# A nanobody interface with an Aspergillus crystallin-domain protein

The target is a beta/gamma crystallin 'Greek key' domain-containing protein from Aspergillus, possibly a single domain of it: MRSSSFLILATALLPSAFARILSEVGTLYSGPNANGYKQWAKIDGRCRRLNPRLAENVGSLYIGEGASCDLFEDTRCEKYVYEVKPTGEDNLFDSGVGYISNSVRCDYFKDVYRVQDF

The starting binder is a nanobody of 121 residues: QVQLVETGGGSVQAGDSLTLSCAASERIDDNSVIGWYRQVPGKEREPVAALILWKGRTNYADSVEGRFTISRDNAKNTMYLRMSSLKPEDTAVYYCAATKIDRLSGLFQYWGQGTQVTVSS

Structure prediction before any mutation:
């Protein structure tokens, strides 16, 4: 009975994965503050090469709660540079990261996967 | 901690040239990106030029490409922005910055205090 009540409370405190309205993509822009050419990156843990207009020219990146995007210097997500956390970065040129990025990998945090499998 | 100091700002006429200097208090590691940025009061700071030290590659904002040149003198721990064909639209406070990129420790960034450039018609 107490274990059942505890499980009910834990379930009631966690939104369902689909009720959270999780973003399916991170969004990259060639200019700061969501300006310029746009590329989407699906949040699926797979490496994506940046389009030529964004390669070494990433001005901003936005990602919803529960996920982050890693930026890499190479085109195969092997040379890690920087993690963009929720809710994103308005200006990746301020740090120089936007000048050196050539691939991106976006994924949900591990705790999102545990709740989503729930 | 690295300190950056900009010099060389001033007032000039449209069409003139001006070179900004950015002196670093110690050597900037080759795993760094150095850059120049500018800000007009009431507007967001914008990138102007960057030099990726380990690649020797430069990037320029579209508005300055062909007119501005970023460079570094390793012997003097000094970075430069050579500006030619200046326009009134180039009027701003110019900042230098250096970002050390360490895959294990993350980013370490340093900014200068800024130097005013004023370009009259």
């Amino acid at each position: 009975m107490r274990s059942s009540s505890f499980l009910i409370l834990a379930t009631a405190l966690l939104p369902s994965a689909f009720a959270r309205i999780l973003s399916e993509v991170g969004t990259l822009y060639s200019g700061p503050n969501a300006n310029g050419y746009k590329q989407w990156a699906k949040i699926d843990g797979r490496c994506r090469r940046l389009n030529p207009r964004l390669a070494e020219n990433v001005g901003s990146l936005y990602i919803g709660e529960g996920a982050s995007c890693d930026l890499f210097e190479d085109t195969r997500c092997e040379k890690y540079v920087y993690e963009v956390k929720p809710t994103g970065e308005d200006n990746l040129f301020d740090s120089g990261v936007g000048y050196i990025s050539n691939s991106v990998r976006c994924d949900y945090f591990k705790d999102v996967y545990r709740v989503q499998d729930f | 901690q690295v300190q950056l100091v900009e010099t060389g700002g001033g007032s000039v006429q449209a069409g003139d040239s001006l070179t900004l200097s950015c002196a670093a208090s110690e050597r900037i590691d080759d795993n760094s990106v150095i850059g120049w940025y500018r800000q007009v009061p009431g507007k967001e700071r914008e990138p102007v030029a960057a030099l990726i030290l380990w690649k020797g590659r430069t990037n320029y904002a579209d508005s300055v490409e062909g007119r501005f040149t970023i460079s570094r003198d390793n012997a003097k721990n000094t970075m430069y922005l050579r500006m030619s064909s200046l326009k009134p639209e180039d009027t701003a406070v110019y900042y230098c910055a250096a970002t050390k990129i360490d895959r294990l420790s993350g980013l370490f960034q340093y900014w200068g205090q800024g130097t005013q450039v004023t370009v009259s018609s």

The site on the target spans loop residues Glu56, Glu73 and Phe93 to Gly96, helical residues Val97, Tyr99 and Ile100, and the strand residue Tyr82. Numbering is sequential along each chain and follows no antibody scheme. Every structure and every effect on binding described here comes from computation, not experiment. Each variant is built on the running best, initially the starting design, and compared with it.

## CDR1 and CDR2 against the helical and acidic residues

The first variant places leucine, leucine and isoleucine at binder Val33, Arg57 and Gln109, respectively, and is predicted to be strongly deleterious. Originally, Val33 rests on target Gly96, Arg57 forms a salt bridge with target Glu56 and a hydrogen bond to the Tyr99 backbone, and Gln109 bonds to the target's Asp94 backbone. The aliphatic replacements cannot make these polar interactions, but no reliable pose emerges and no single mutation can be blamed.

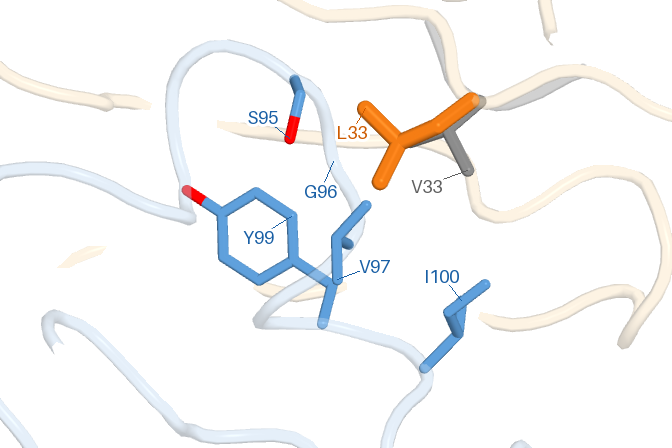
Leucine in place of binder Val33, laid onto the earlier pose near target Gly96, Tyr99 and Ile100, with the old side chain gray, the new one orange and the target's residues blue. The close-ups each come from a single predicted structure, whose polar contacts are dashed; the discussion ignores those that don't recur across predictions.

Histidine in place of Trp54, in CDR2, underperforms in silico. The tryptophan hydrogen-bonds to target Glu73 and packs against both it and Ile100. A smaller ring may be unable to serve both partners, although the variant's placement is too uncertain to confirm this.

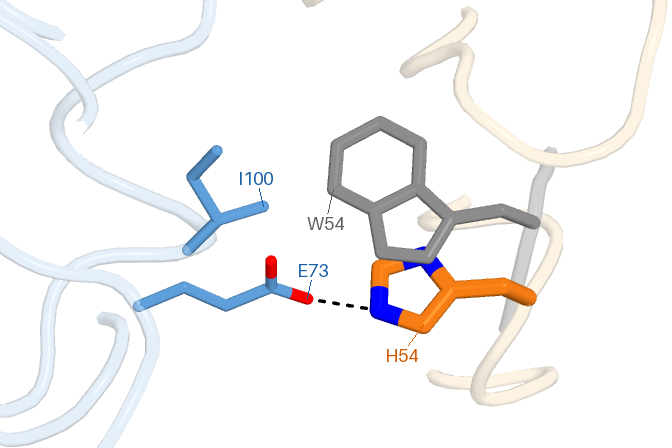
Histidine in place of binder Trp54, with target Glu73 and Ile100.

Alanine in place of binder Val33, histidine in place of Arg57 and glycine in place of Asn59 are together predicted to weaken binding greatly. Asn59 ordinarily bonds to the target's Glu56 backbone and lies against Tyr99. All three replacements are smaller, and histidine is mostly uncharged, so lost packing and lost charge pairing are both plausible causes. No dependable pose is available to separate them.

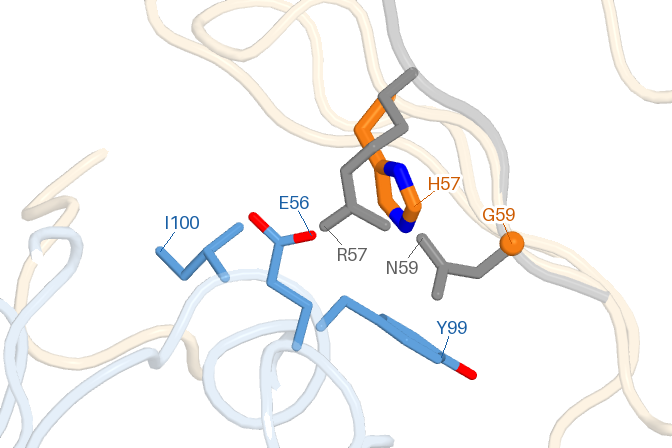
Histidine and glycine in place of binder Arg57 and Asn59, laid onto the earlier pose near target Glu56 and Tyr99.

Leucine in place of Ile52, in CDR2, is predicted to be deleterious. Isoleucine packs against target Tyr99 and Ile100, whereas leucine meets Glu56 and Tyr99. Binder Trp54 also loses its hold on target Glu73, and new packing by binder Lys55 and Gln109 apparently does not compensate. Since the two isomers are equal in size, the position of the branch seems to matter.

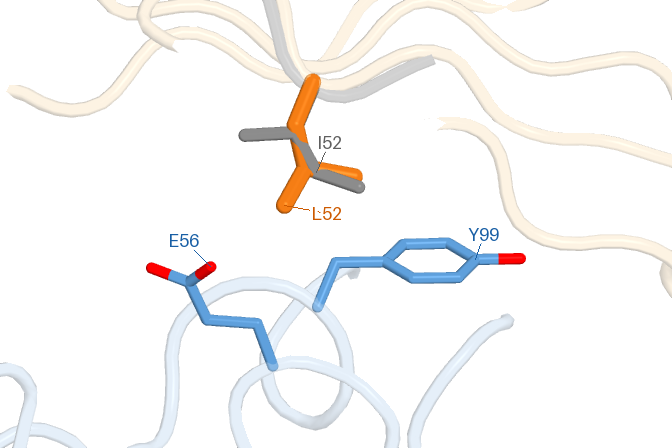
Leucine in place of binder Ile52, with the old binder laid onto the new pose beside target Glu56 and Tyr99.

With threonine in place of Val33, in CDR1, the design underperforms severely in silico. Threonine keeps valine's shape but exchanges a methyl for a hydroxyl. The model cannot place this variant with confidence, but the result suggests that the surface at target Gly96 suits a nonpolar partner.

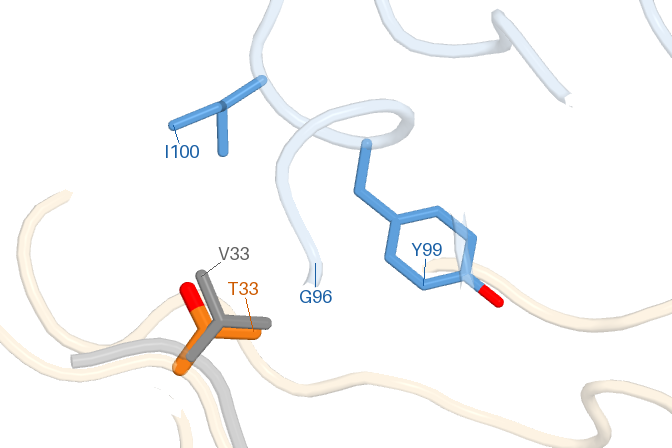
Threonine in place of binder Val33, laid onto the earlier pose near target Gly96, Tyr99 and Ile100.

## CDR3 and the edges of the site

Lysine in place of both binder Ala50 and Arg57, with tyrosine in place of Leu107, is predicted to be highly damaging. Ala50 sits against target Tyr99, and Leu107 against target Tyr82 and Val97. Larger residues could crowd either spot, though this remains conjecture without a settled pose.

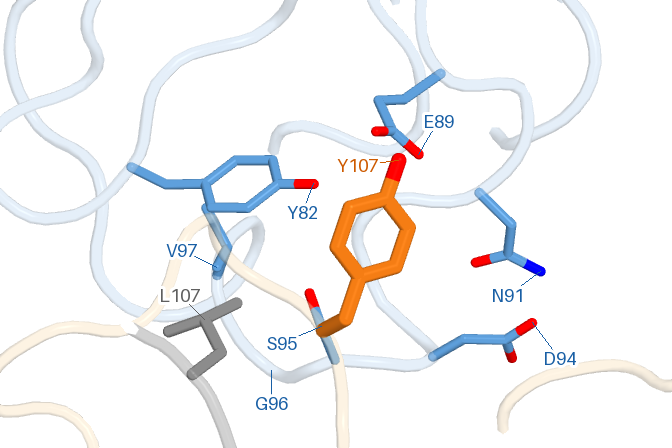
Tyrosine in place of binder Leu107, laid onto the earlier pose near target Tyr82, Asp94 and Val97.

A variant with isoleucine in place of binder Trp54, asparagine in place of Thr99 and arginine in place of Leu107 also falls far behind in silico. Isoleucine cannot donate tryptophan's hydrogen bond, asparagine may disturb the threonine's bond to the target's Ser95 backbone, and arginine brings charge to a nonpolar contact. The complex is too poorly defined to rank these explanations.

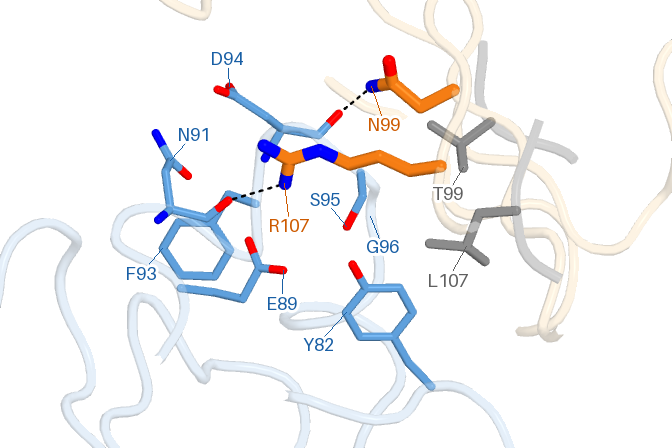
Arginine and asparagine in place of binder Leu107 and Thr99, with target Tyr82, Asp94 and Ser95.

Alanine in place of binder Val33, phenylalanine in place of Asn59 and serine in place of Leu107 are predicted to be very deleterious as a set. They trim two hydrophobic side chains and remove the amide that can bond to the target's Glu56 backbone. Again, no credible pose results.

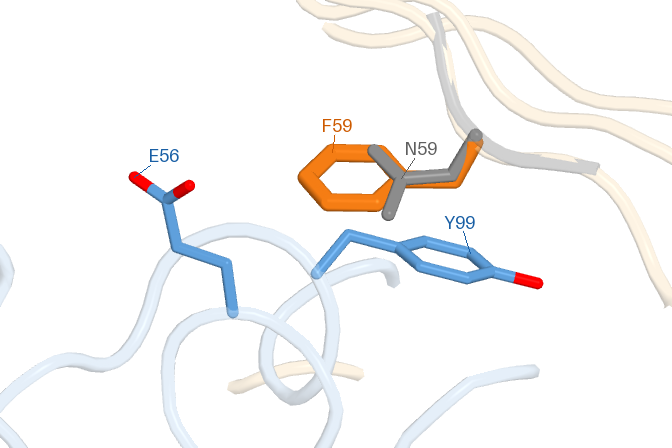
Phenylalanine in place of binder Asn59, laid onto the earlier pose near target Glu56 and Tyr99.

Asparagine in place of both binder Arg57 and Ile101, with tyrosine in place of Arg103, is predicted to weaken binding sharply. Ile101 packs on target Ile100, while Arg103 only grazes target Lys79 and Tyr80. Removing two positive charges near an acidic site may contribute, but the variant's contacts cannot be established.

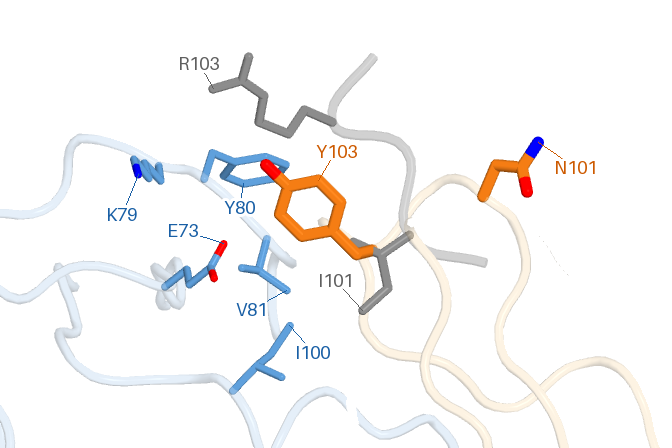
Tyrosine and asparagine in place of binder Arg103 and Ile101, laid onto the earlier pose near target Lys79, Tyr80 and Ile100.

Arginine in place of Ile101, in CDR3, is predicted to be strongly beneficial and becomes the running best. The position exchanges packing on target Ile100 for a salt bridge with Glu73, and the pose shifts. Binder Leu104 now covers target Gly96 and Ile100, and binder Asn59 gains a hydrogen bond to target Asn57. Framework Tyr37 and Arg45 release target Asp94, and binder Trp54 stops packing on Glu73. The new charge pair and the repacking apparently outweigh these losses.

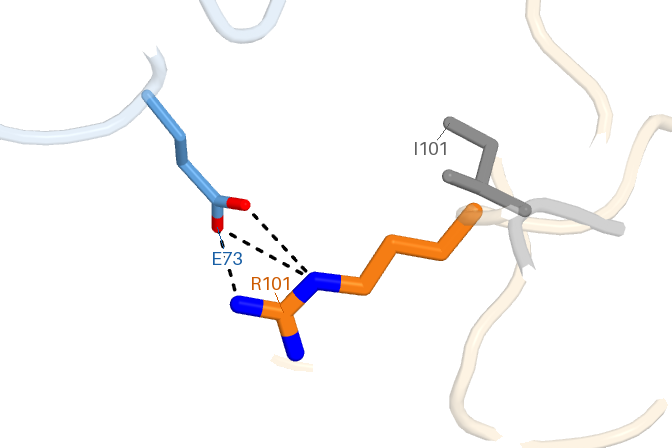
Arginine in place of binder Ile101, with the old binder laid onto the new pose beside target Glu73.

## Around Gly96 and Glu56 of the target

Isoleucine in place of binder Val33 outperforms the running best in silico and is carried forward. In the shifted pose, valine only brushes target Tyr99 and Ile100. Isoleucine reaches Gly96, and binder Leu104 adds packing on target Val97. Taken with the threonine result, this suggests a preference for a nonpolar, beta-branched side chain.

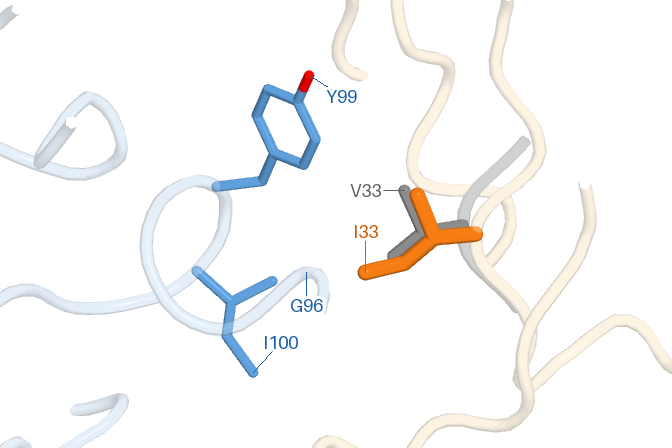
Isoleucine in place of binder Val33, with target Gly96, Tyr99 and Ile100.

Lysine in place of binder Arg57 is predicted to be neutral and is not retained. Both residues pack against target Glu56 and form a salt bridge with it, so in this pose either cation appears sufficient.

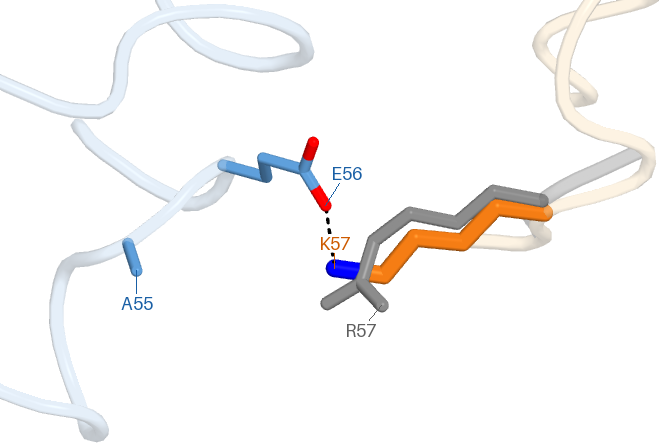
Lysine in place of binder Arg57, with target Ala55 and Glu56.

Tyrosine in place of binder Asn59, with asparagine in place of both Leu107 and Phe108, is predicted to be severely damaging. In the running best, Asn59 bonds to target Glu56 and Asn57, and Leu107 now lies on target Asp94. Phe108 spreads over target Asp94, Ser95, Gly96 and Tyr99, and pairs its backbone with that of Asp94. Small amides probably cannot replace this packing, although no trustworthy pose shows which change matters most.

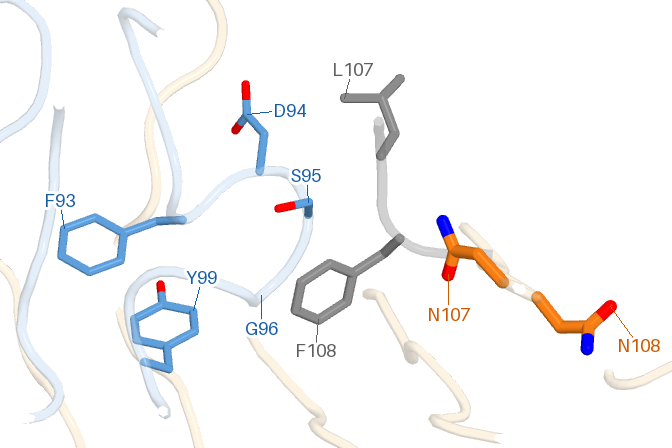
Asparagine in place of binder Phe108 and Leu107, laid onto the earlier pose near target Asp94, Ser95, Gly96 and Tyr99.

Valine in place of binder Ile52, lysine in place of Arg57 and arginine in place of Ser105 are together predicted to be advantageous, and all three enter the running best. Valine keeps the contact with target Ile100 but leaves Tyr99, lysine keeps the Glu56 salt bridge, and position 105 remains marginal to target Tyr82 and Ser95. Binder Trp54 and Lys55 gain packing on target Glu73, while Leu104 loses target Val97. Closer packing at Glu73 may explain the gain, but it cannot be assigned to one mutation.

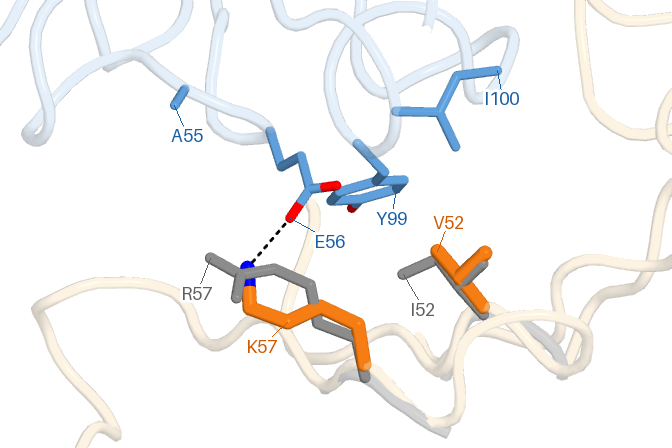
Valine and lysine in place of binder Ile52 and Arg57, with target Glu56, Tyr99 and Ile100.

## The target's Asp94 and Glu73

Isoleucine in place of binder Arg101, serine in place of Arg105 and lysine in place of Leu107 underperform by a wide margin in silico. Lysine forms a salt bridge with target Asp94, isoleucine returns to target Ile100, and serine makes no lasting contact. Target Glu73 loses both its bridge to position 101 and its packing with binder Trp54 and Lys55, and binder Gly106 loses a backbone hydrogen bond to target Ser95. The mutations are confounded, but the result agrees with the earlier benefit of Arg101.

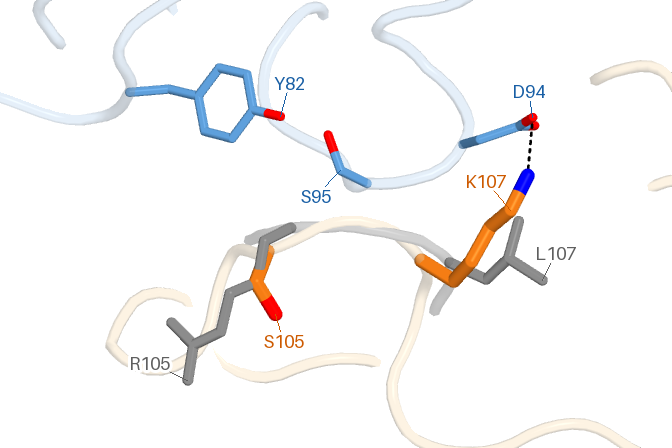
Lysine and serine in place of binder Leu107 and Arg105, with target Tyr82, Asp94 and Ser95.

Arginine in place of Lys55, in CDR2, is predicted to be tolerated without clear gain, and lysine stays. Arginine preserves the salt bridges to target Glu56 and Glu73, and adds packing on Glu56 and hydrogen bonds to the Glu73 and Ile100 backbones. The contacts do not explain why these additions bring no advantage.

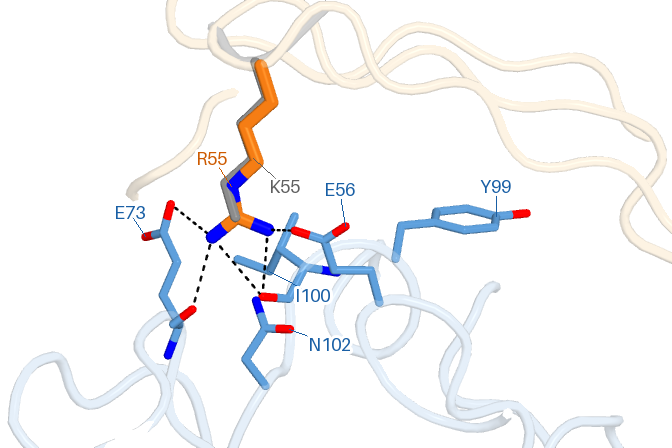
Arginine in place of binder Lys55, with target Glu56, Glu73 and Ile100.

## The interface as a whole

The best design overall carries Ile33, Val52, Lys57, Arg101 and Arg105. It far outperforms the starting design in silico, and its interface is modelled with confidence.

Its sequence is: QVQLVETGGGSVQAGDSLTLSCAASERIDDNSIIGWYRQVPGKEREPVAALVLWKGKTNYADSVEGRFTISRDNAKNTMYLRMSSLKPEDTAVYYCAATKRDRLRGLFQYWGQGTQVTVSS

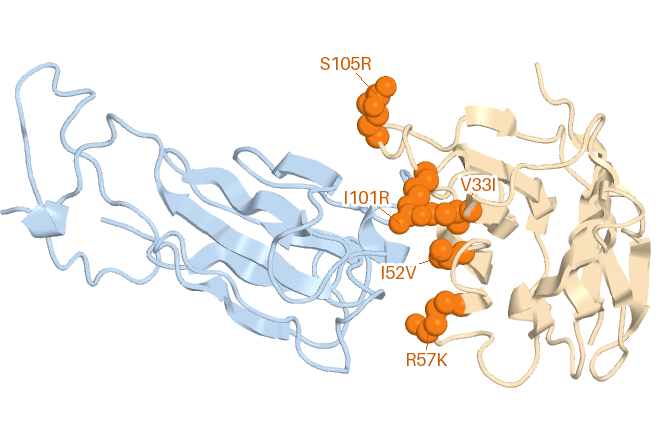
The final complex, with the target pale blue, the binder pale orange and side chains that differ from the start as orange spheres.

The predictions favor positive charge facing the target's Glu56 and Glu73. Arginine at binder position 101 gives the clearest gain, while lysine and arginine serve about equally at 55 and 57. Tryptophan is preferred at 54, where it spans target Glu73 and Ile100. Nonpolar, beta-branched residues suit binder positions 33 and 52, against target Gly96 and Ile100, respectively.

The rest of the modelled interface rests on binder Leu104 against target Ile100, Ala50 and Asn59 against target Tyr99, Gly106 to Phe108 along the target's Asp94 to Gly96, and framework Tyr37 and Pro47 at target Phe93. None of these is tested alone, so keeping them is the cautious choice. The predictions argue against threonine at 33, leucine at 52 and histidine at 54, and, less directly, against removing the charge at 57 or 101 or replacing Asn59, Leu107 or Phe108.